# Side-chain changes in a minibinder against a RimM PRC barrel protein

The target was the ribosome maturation factor RimM PRC barrel domain-containing protein from Candidatus Cloacimonadota.

Target sequence: MKHPPLIGIGKLGRQNADGFHPVMIKPEYRSVFSELEDLYLIFNSDRVFYVTISERMRKDNKTWIKLKEDGVSEEQFLHKDVVIAIDETAIETEETSLNYLIGYQVIFAGEELGIVEDFFFNGAQDVLQIVDSKGTEYLVPFVDYYIDTVIDNLRCVILQNALDLVALYKVEAKKK

Starting minibinder sequence: SLERMMRKLEAYLEMLQALLENLIEEIEEQGSITGDQLERLEFLQASIRDTREYMAQVAREMQ

Co-folded model of the target and the binder:
């Protein structure tokens, strides 16, 4: 069965009597791992399983996981070293969903408004934080109403319908 | 941190409320509402609602 490009993030140890596997996760992936619901197990050089974490615990300064799929223990019999892996593109999506936009030029009405400095989630959509050369901050929802086009090869974001936002923040900056 | 997230959400909520107030003034000056203004009004009201709900979730996690 085909799978996406995978990146190894750690190793899965043998199951204990209660059905838990100890895990060793590379330091750079511990934050990502703590939030995973699903992962891939790489047995032997070419055998890959997609599995779901059903339980987690900390014991003896180790992290332990229990897997939802019953057939995993049979496959683990075949191989001592089992690599934990995840979809390489899913990491980029989860860790860096709009992170790739940081540093992009933001253009409105043919003129540069500023640079994307950061972003955050409001509960429904992402919001871009844009800062101009004077330090003025603009908050722009990342939605079709305000976002005309993202042009990756030019590293820019084209806004539309943003006159109300721009006028508001210019007034707010003067009051401060 | 959750405190930093809350400050960002508060700033965004303030912005949305100001946009809503400005839109209402615009509509009152016109004496009527256009289709575009109605869509903006609905978006702003929904966004304010969503942001407040998310802020409540974040606040519970801060306890």
């Amino acid at each position: 069965m085909k799978h996406p490009p995978l990146i190894g993030i750690g190793k899965l140890g043998r199951q204990n009597a209660d059905g838990f596997h100890p895990v060793m996760i590379k330091p750079e992936y511990r934050s990502v791992f703590s939030e995973l619901e699903d992962l891939y197990l790489i047995f032997n050089s070419d055998r890959v399983f997609y599995v779901t974490i059903s339980e987690r615990m900390r014991k003896d300064n180790k992290t332990w996981i229990k897997l939802k799929e019953d057939g995993v223990s049979e496959e683990q019999f075949l191989h001592k070293d089992v690599v934990i892996a995840i979809d390489e593109t899913a990491i980029e999506t989860e860790e860096t969903s709009l992170n790739y936009l940081i540093g992009y030029q933001v253009i409105f009405a043919g003129e540069e408004l500023g640079i994307v400095e950061d972003f955050f989630f409001n509960g429904a959509q992402d919001v871009l934080q844009i800062v101009d050369s004077k330090g003025t901050e603009y908050l722009v929802p990342f939605v079709d109403y305000y976002i005309d086009t993202v042009i990756d090869n030019l590293r820019c974001v084209i806004l539309q319908n943003a006159l109300d936002l721009v006028a508001l923040y210019k007034v707010e900056a003067k009051k401060k | 941190s959750l405190e930093r997230m809350m400050r960002k959400l508060e700033a965004y909520l303030e912005m949305l409320q100001a946009l809503l107030e400005n839109l209402i003034e615009e509509i009152e000056e016109q004496g009527s509402i256009t289709g575009d203004q109605l869509e903006r009004l609905e978006f702003l009201q929904a966004s304010i609602r969503d942001t407040r709900e998310y802020m409540a979730q974040v606040a519970r996690e801060m306890q």

All structures and binding effects described here were computed, not measured.

## The central aromatics and the start of helix 1

Relative to the starting design, A11G+Y12L+F43D made a far poorer predicted binder. Binder Y12 had lain across target F120, N122, V127, L139 and P141, and binder F43 against target P141 and V143, while A11 only grazed target L139. The mutant could not be placed reliably. Removing both rings and bringing a charge to a largely nonpolar surface probably cost too much, though the changes were not separated.

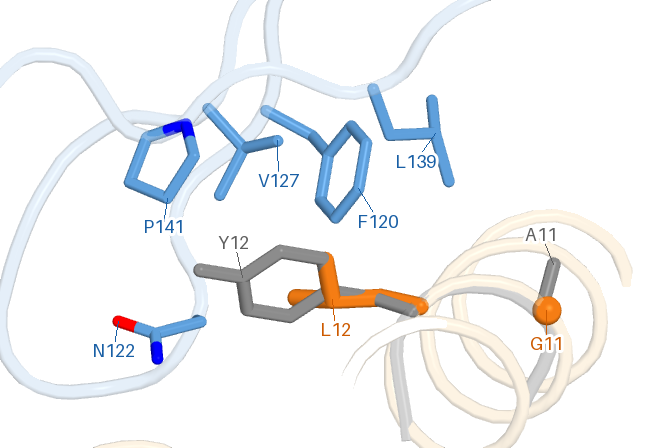
Y12L and A11G, laid onto the earlier pose near target F120, N122, V127, L139 and P141, with old side chains gray, new ones orange and target residues blue. These views use one predicted model apiece and draw its polar contacts as dashes; the text follows the consensus of the predictions, so the two can differ.

With M5Q+K8N introduced, binding was predicted to improve. Binder N8 kept the lysine's contact with target F120 and its hydrogen bond to Q129. It gave up the salt bridge to target D118, but binder R4 took that over, so the shorter amide may have allowed a better division of labour. Position 5 made no lasting contact either way. This mutant became the parent sequence.

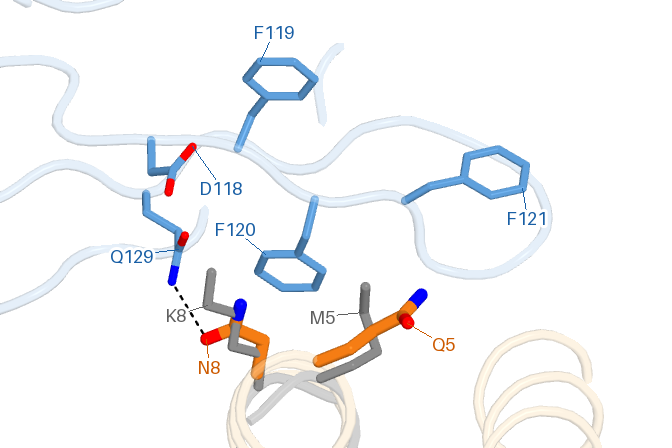
K8N and M5Q, with target D118, F120 and Q129.

## The edge around target Y145, N161 and D164

In the N22I+R40G+Q57K mutant, predicted recognition of the target was better. Binder N22 had only brushed target L168, whereas I22 rested against target D164. Glycine at 40 surrendered most of the arginine's contact with target Y145, but binder E39 now met that ring and F43 reached target Y146. Removing a long side chain may have let helix 2 settle, even though binder E26 ended up near the like-charged target D164. Position 57 stayed off the interface. All three changes were carried forward.

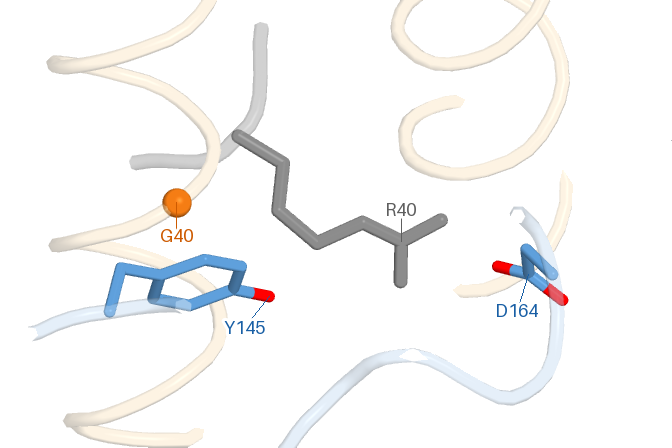
R40G, with target Y145 and D164.

D36N made predicted binding stronger. The aspartate had hardly engaged target Y145 and N161, whereas the asparagine hydrogen-bonded to N161. An amide of nearly the same size can donate a hydrogen bond and carries no charge to desolvate, which probably explained the gain. N36 joined the parent sequence.

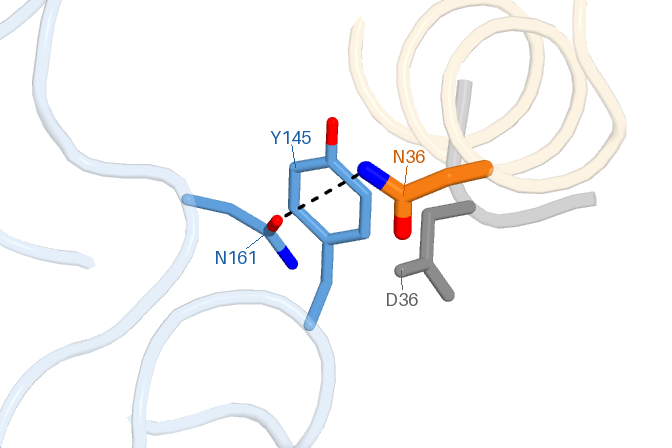
D36N, with target Y145 and N161.

## Target F120 to A124 and the neighbouring nonpolar patch

Against the parent sequence, N8R+Y54N was computed to be much weaker. Binder R8 added a salt bridge to target D118 while keeping the F120 and Q129 contacts. Binder N54 hydrogen-bonded to the backbone of target N122 but lost the tyrosine's contact with F121, and binder L9 came off target F120. The new polar bonds, including one from binder Y12 to target Q125, apparently could not replace that packing.

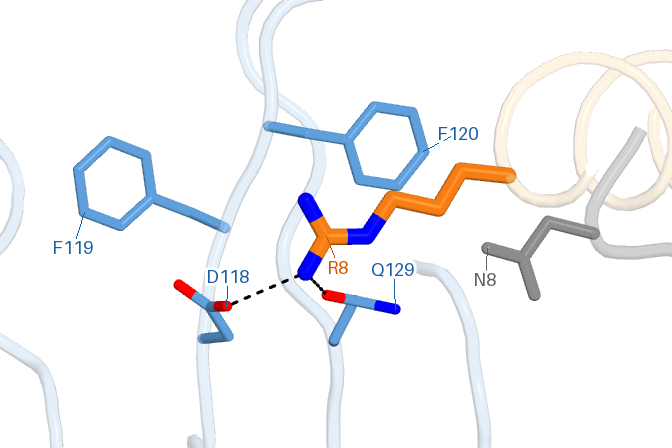
N8R, with target D118, F120 and Q129.

Y54F was a probable wash in the prediction, and the parent sequence stood. Phenylalanine covered target F121, N122 and G123 just as tyrosine had, suggesting that the ring did the work and the hydroxyl was dispensable.

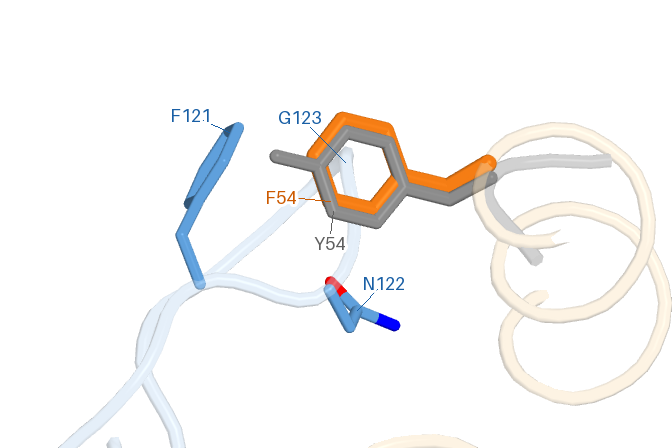
Y54F, with target F121, N122 and G123.

Relative to the parent sequence, M15L+D50S gave an equivalent predicted binder and was not kept. Leucine met the same hydrophobic target residues as methionine: L139, L165 and Y169. Serine loosened the aspartate's contact with target A124, while binder Y12 gained a hydrogen bond to target Q125 and I22 reached target L168. These shifts may have cancelled out.

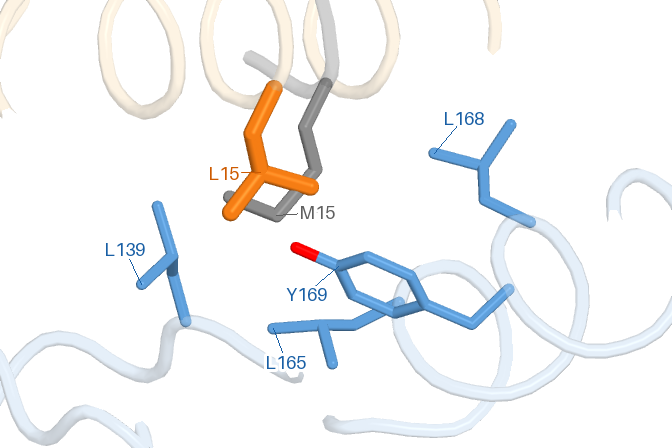
M15L, with target L139, L165, L168 and Y169.

When L9M was introduced, modelled binding weakened, so leucine stayed. It had sat firmly against target F120 and N122, which methionine only skimmed, and binder Y54 now lost target F121 as well. The branched side chain seemed to fit this spot better and to support the packing nearby.

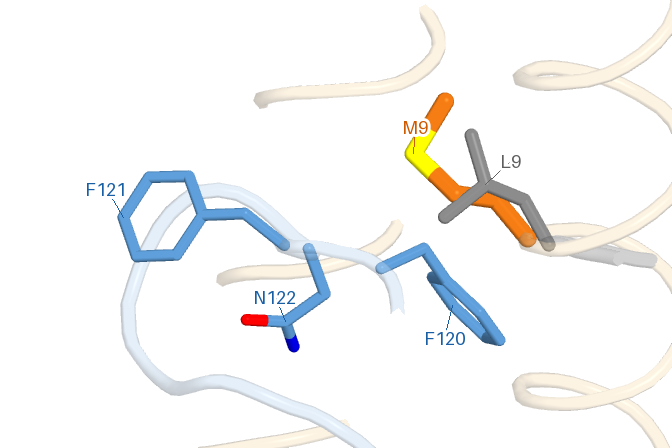
L9M, with target F120, F121 and N122.

## Both binder helices around target Y145, Y146 and L165

In the N36Q+G40L+S47A mutant, predicted recognition was intact but no better, and the parent sequence was retained. Binder Q36 preserved the hydrogen bond to target N161, and both Q36 and L40 leaned on target Y145. In exchange, A47 lost the serine's hydrogen bonds to target N122 and Q125, and binder F43 left target Y146. Gains and losses plausibly balanced.

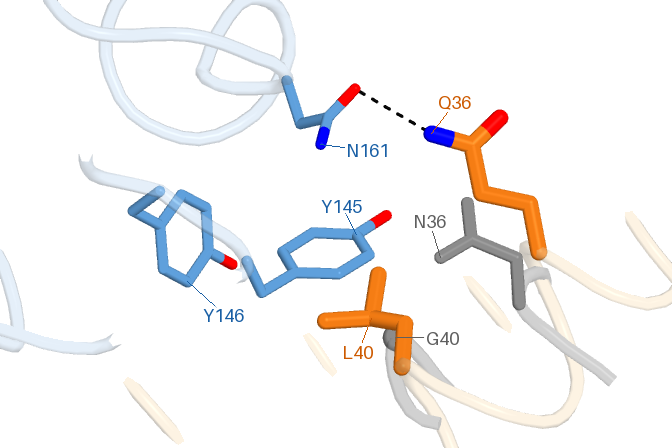
N36Q and G40L, with target Y145, Y146 and N161.

L19E+E26I+F43T made predicted binding much weaker. Binder L19 had nestled against D164, L165 and L168 on the target's helix; glutamate abandoned them for a hydrogen bond to target Y146. Threonine at 43 kept only glancing contacts where the ring had covered target Q125, P141, V143 and Y146. Binder I26 removed the like-charge pairing with target D164, but any benefit was presumably swamped by the loss of two hydrophobic anchors.

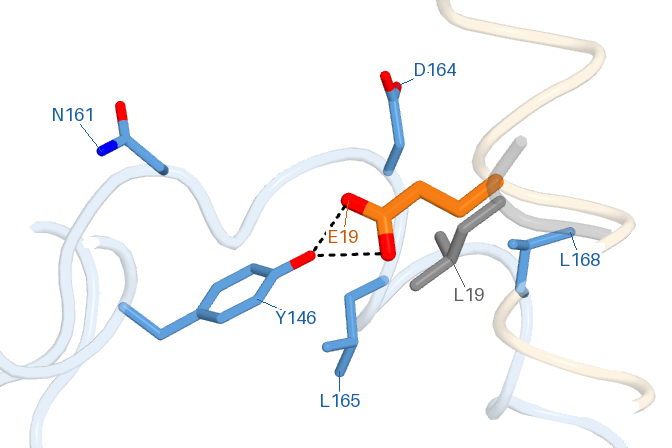
L19E, with target Y146, D164, L165 and L168.

L38R came out equivalent to the parent sequence in predicted binding and was not adopted. Neither leucine nor arginine held a contact with the target, which probably explained why so different a side chain was tolerated.

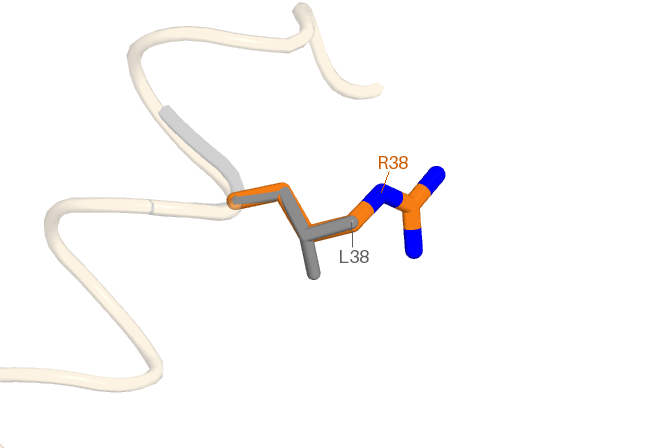
L38R, with no target residue close enough to be drawn.

For R4K+N8K+L19H, the prediction was a large impairment. Binder K4 lost the arginine's salt bridge to target D118, and K8 kept the asparagine's contacts without restoring that bridge. Binder H19, like glutamate before it, turned from the target's helix to Y146, and binder M15 lost target L139. Polar side chains at 19 seemed unable to stand in for leucine, though the missing salt bridge may also have mattered.

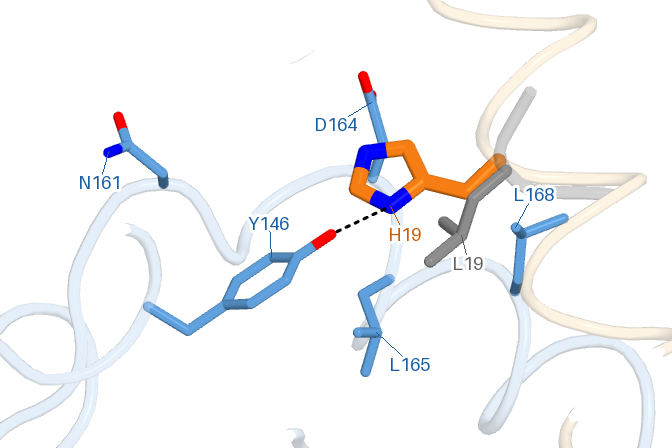
L19H, with target Y146, D164, L165 and L168.

Compared with the parent sequence, A18I+E26L+F43Y made a far poorer predicted binder. In the parent sequence, A18 touched target L168, E26 lay near target D164, and F43 occupied the patch around target P141 and V143. No dependable pose emerged for the mutant, so contacts could not explain the result. Crowding at 18 or a buried hydroxyl at 43 were both possible.

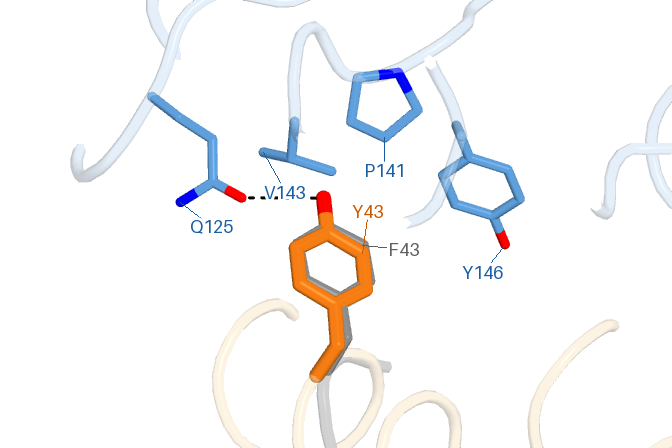
F43Y, with target Q125, P141, V143 and Y146.

## Along the binding face of helix 2

With A11W+G40Y+Y54T introduced, binding was predicted to weaken sharply. Two small binder residues became large contacting ones: W11 spread over target E137, Y138, L139 and Y169, and Y40 engaged target Y145 and Y146. Yet T54 kept only target N122 of the tyrosine's partners. Binder L9, L19 and N36 also lost their hold on target F120, L165 and N161, respectively. The added bulk may have displaced the binder, trading established contacts for less useful ones.

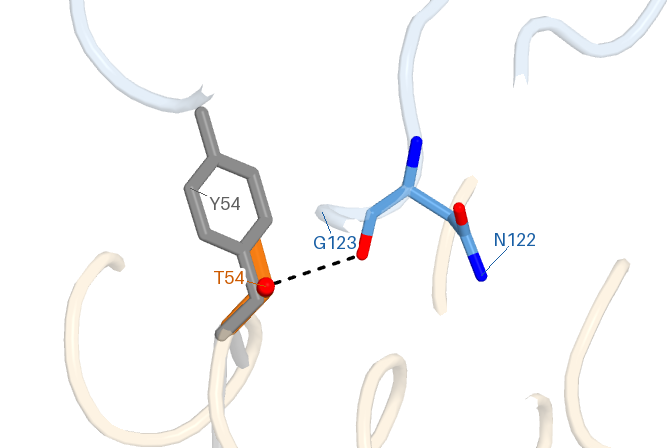
Y54T, with the old binder laid onto the new pose beside target N122 and G123.

In the R4P+E26F+F43W mutant, modelled recognition was far poorer. Proline, which also tends to disrupt helices, removed the salt bridge to target D118, and F26 found no steady partner. Binder W43 retained only target P141 from the phenylalanine's patch. Binder L19, I22 and N36 lost target L165, D164 and N161, respectively, as might happen if the indole were too large for the site.

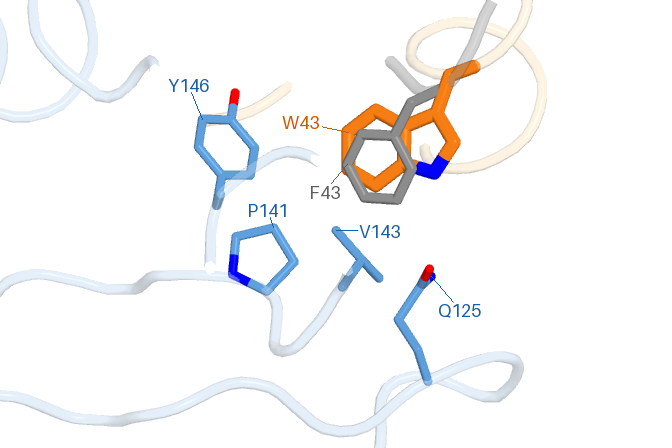
F43W, with target Q125, P141, V143 and Y146.

G40W made predicted binding much weaker. Tryptophan lay against target Y145 and Y146, where glycine had scarcely reached Y145, but the same contacts of binder L19, I22 and N36 disappeared. Here a single change was responsible. Since leucine had been tolerated at 40 and tyrosine had appeared in another much weaker mutant, a large rigid ring probably wedged this end of the interface open.

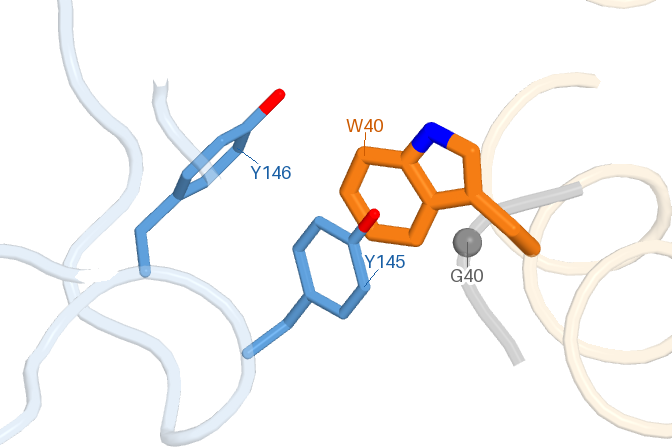
G40W, with target Y145 and Y146.

Against the parent sequence, L19R+N36M+S47H was computed to be far weaker. It replaced the leucine facing target L165 and L168 with a charge, removed the amide bonded to target N161, and put a ring where serine had bonded to target N122 and Q125. Any of these could have hurt, but the mutant's placement was too uncertain to say which.

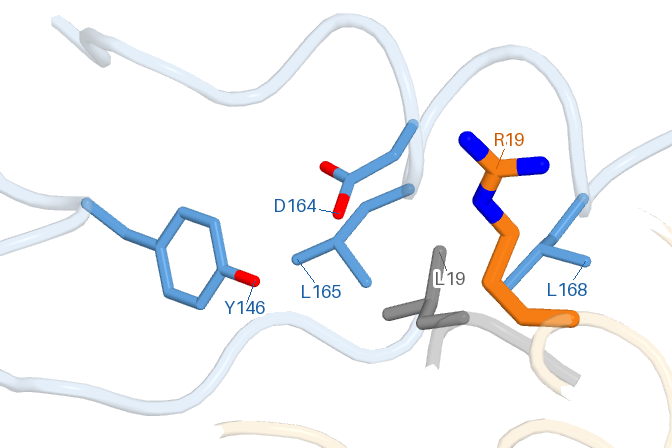
L19R, with target Y146, D164, L165 and L168.

## The interface as a whole

The best design carried M5Q+K8N+N22I+D36N+R40G+Q57K. It was predicted to bind far better than the start, with a confidently modelled interface.

Final sequence: SLERQMRNLEAYLEMLQALLEILIEEIEEQGSITGNQLEGLEFLQASIRDTREYMAKVAREMQ

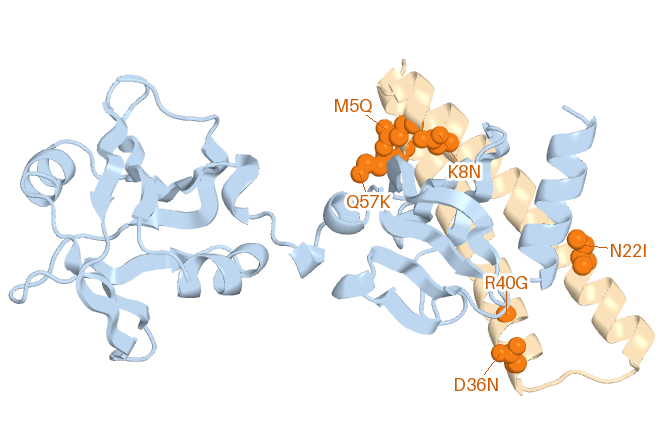
The final complex, with the target pale blue, the binder pale orange and side chains that differ from the start as orange spheres.

The predictions favored a hydrophobic core shared between the binder's helices. On helix 1, that meant leucine at 9 against target F120, Y12 across target V127, L139 and P141, methionine or leucine at 15, and leucine at 19 against target L165 and L168. On helix 2, it meant phenylalanine at 43 over target P141 and V143, and tyrosine or phenylalanine at 54 beside target F121. The evidence for 12, 15, 19 and 43 came only from combined changes.

Around that core, they favored binder R4 paired with target D118, neutral amides at 8 and 36 bonded to target Q129 and N161, and glycine at 40, with leucine tolerated. They argued against large aromatics at 40, methionine at 9, polar or charged residues at 19, replacing F43, and losing the ring at 54. New contacts did not improve predicted binding when they came at the expense of the core.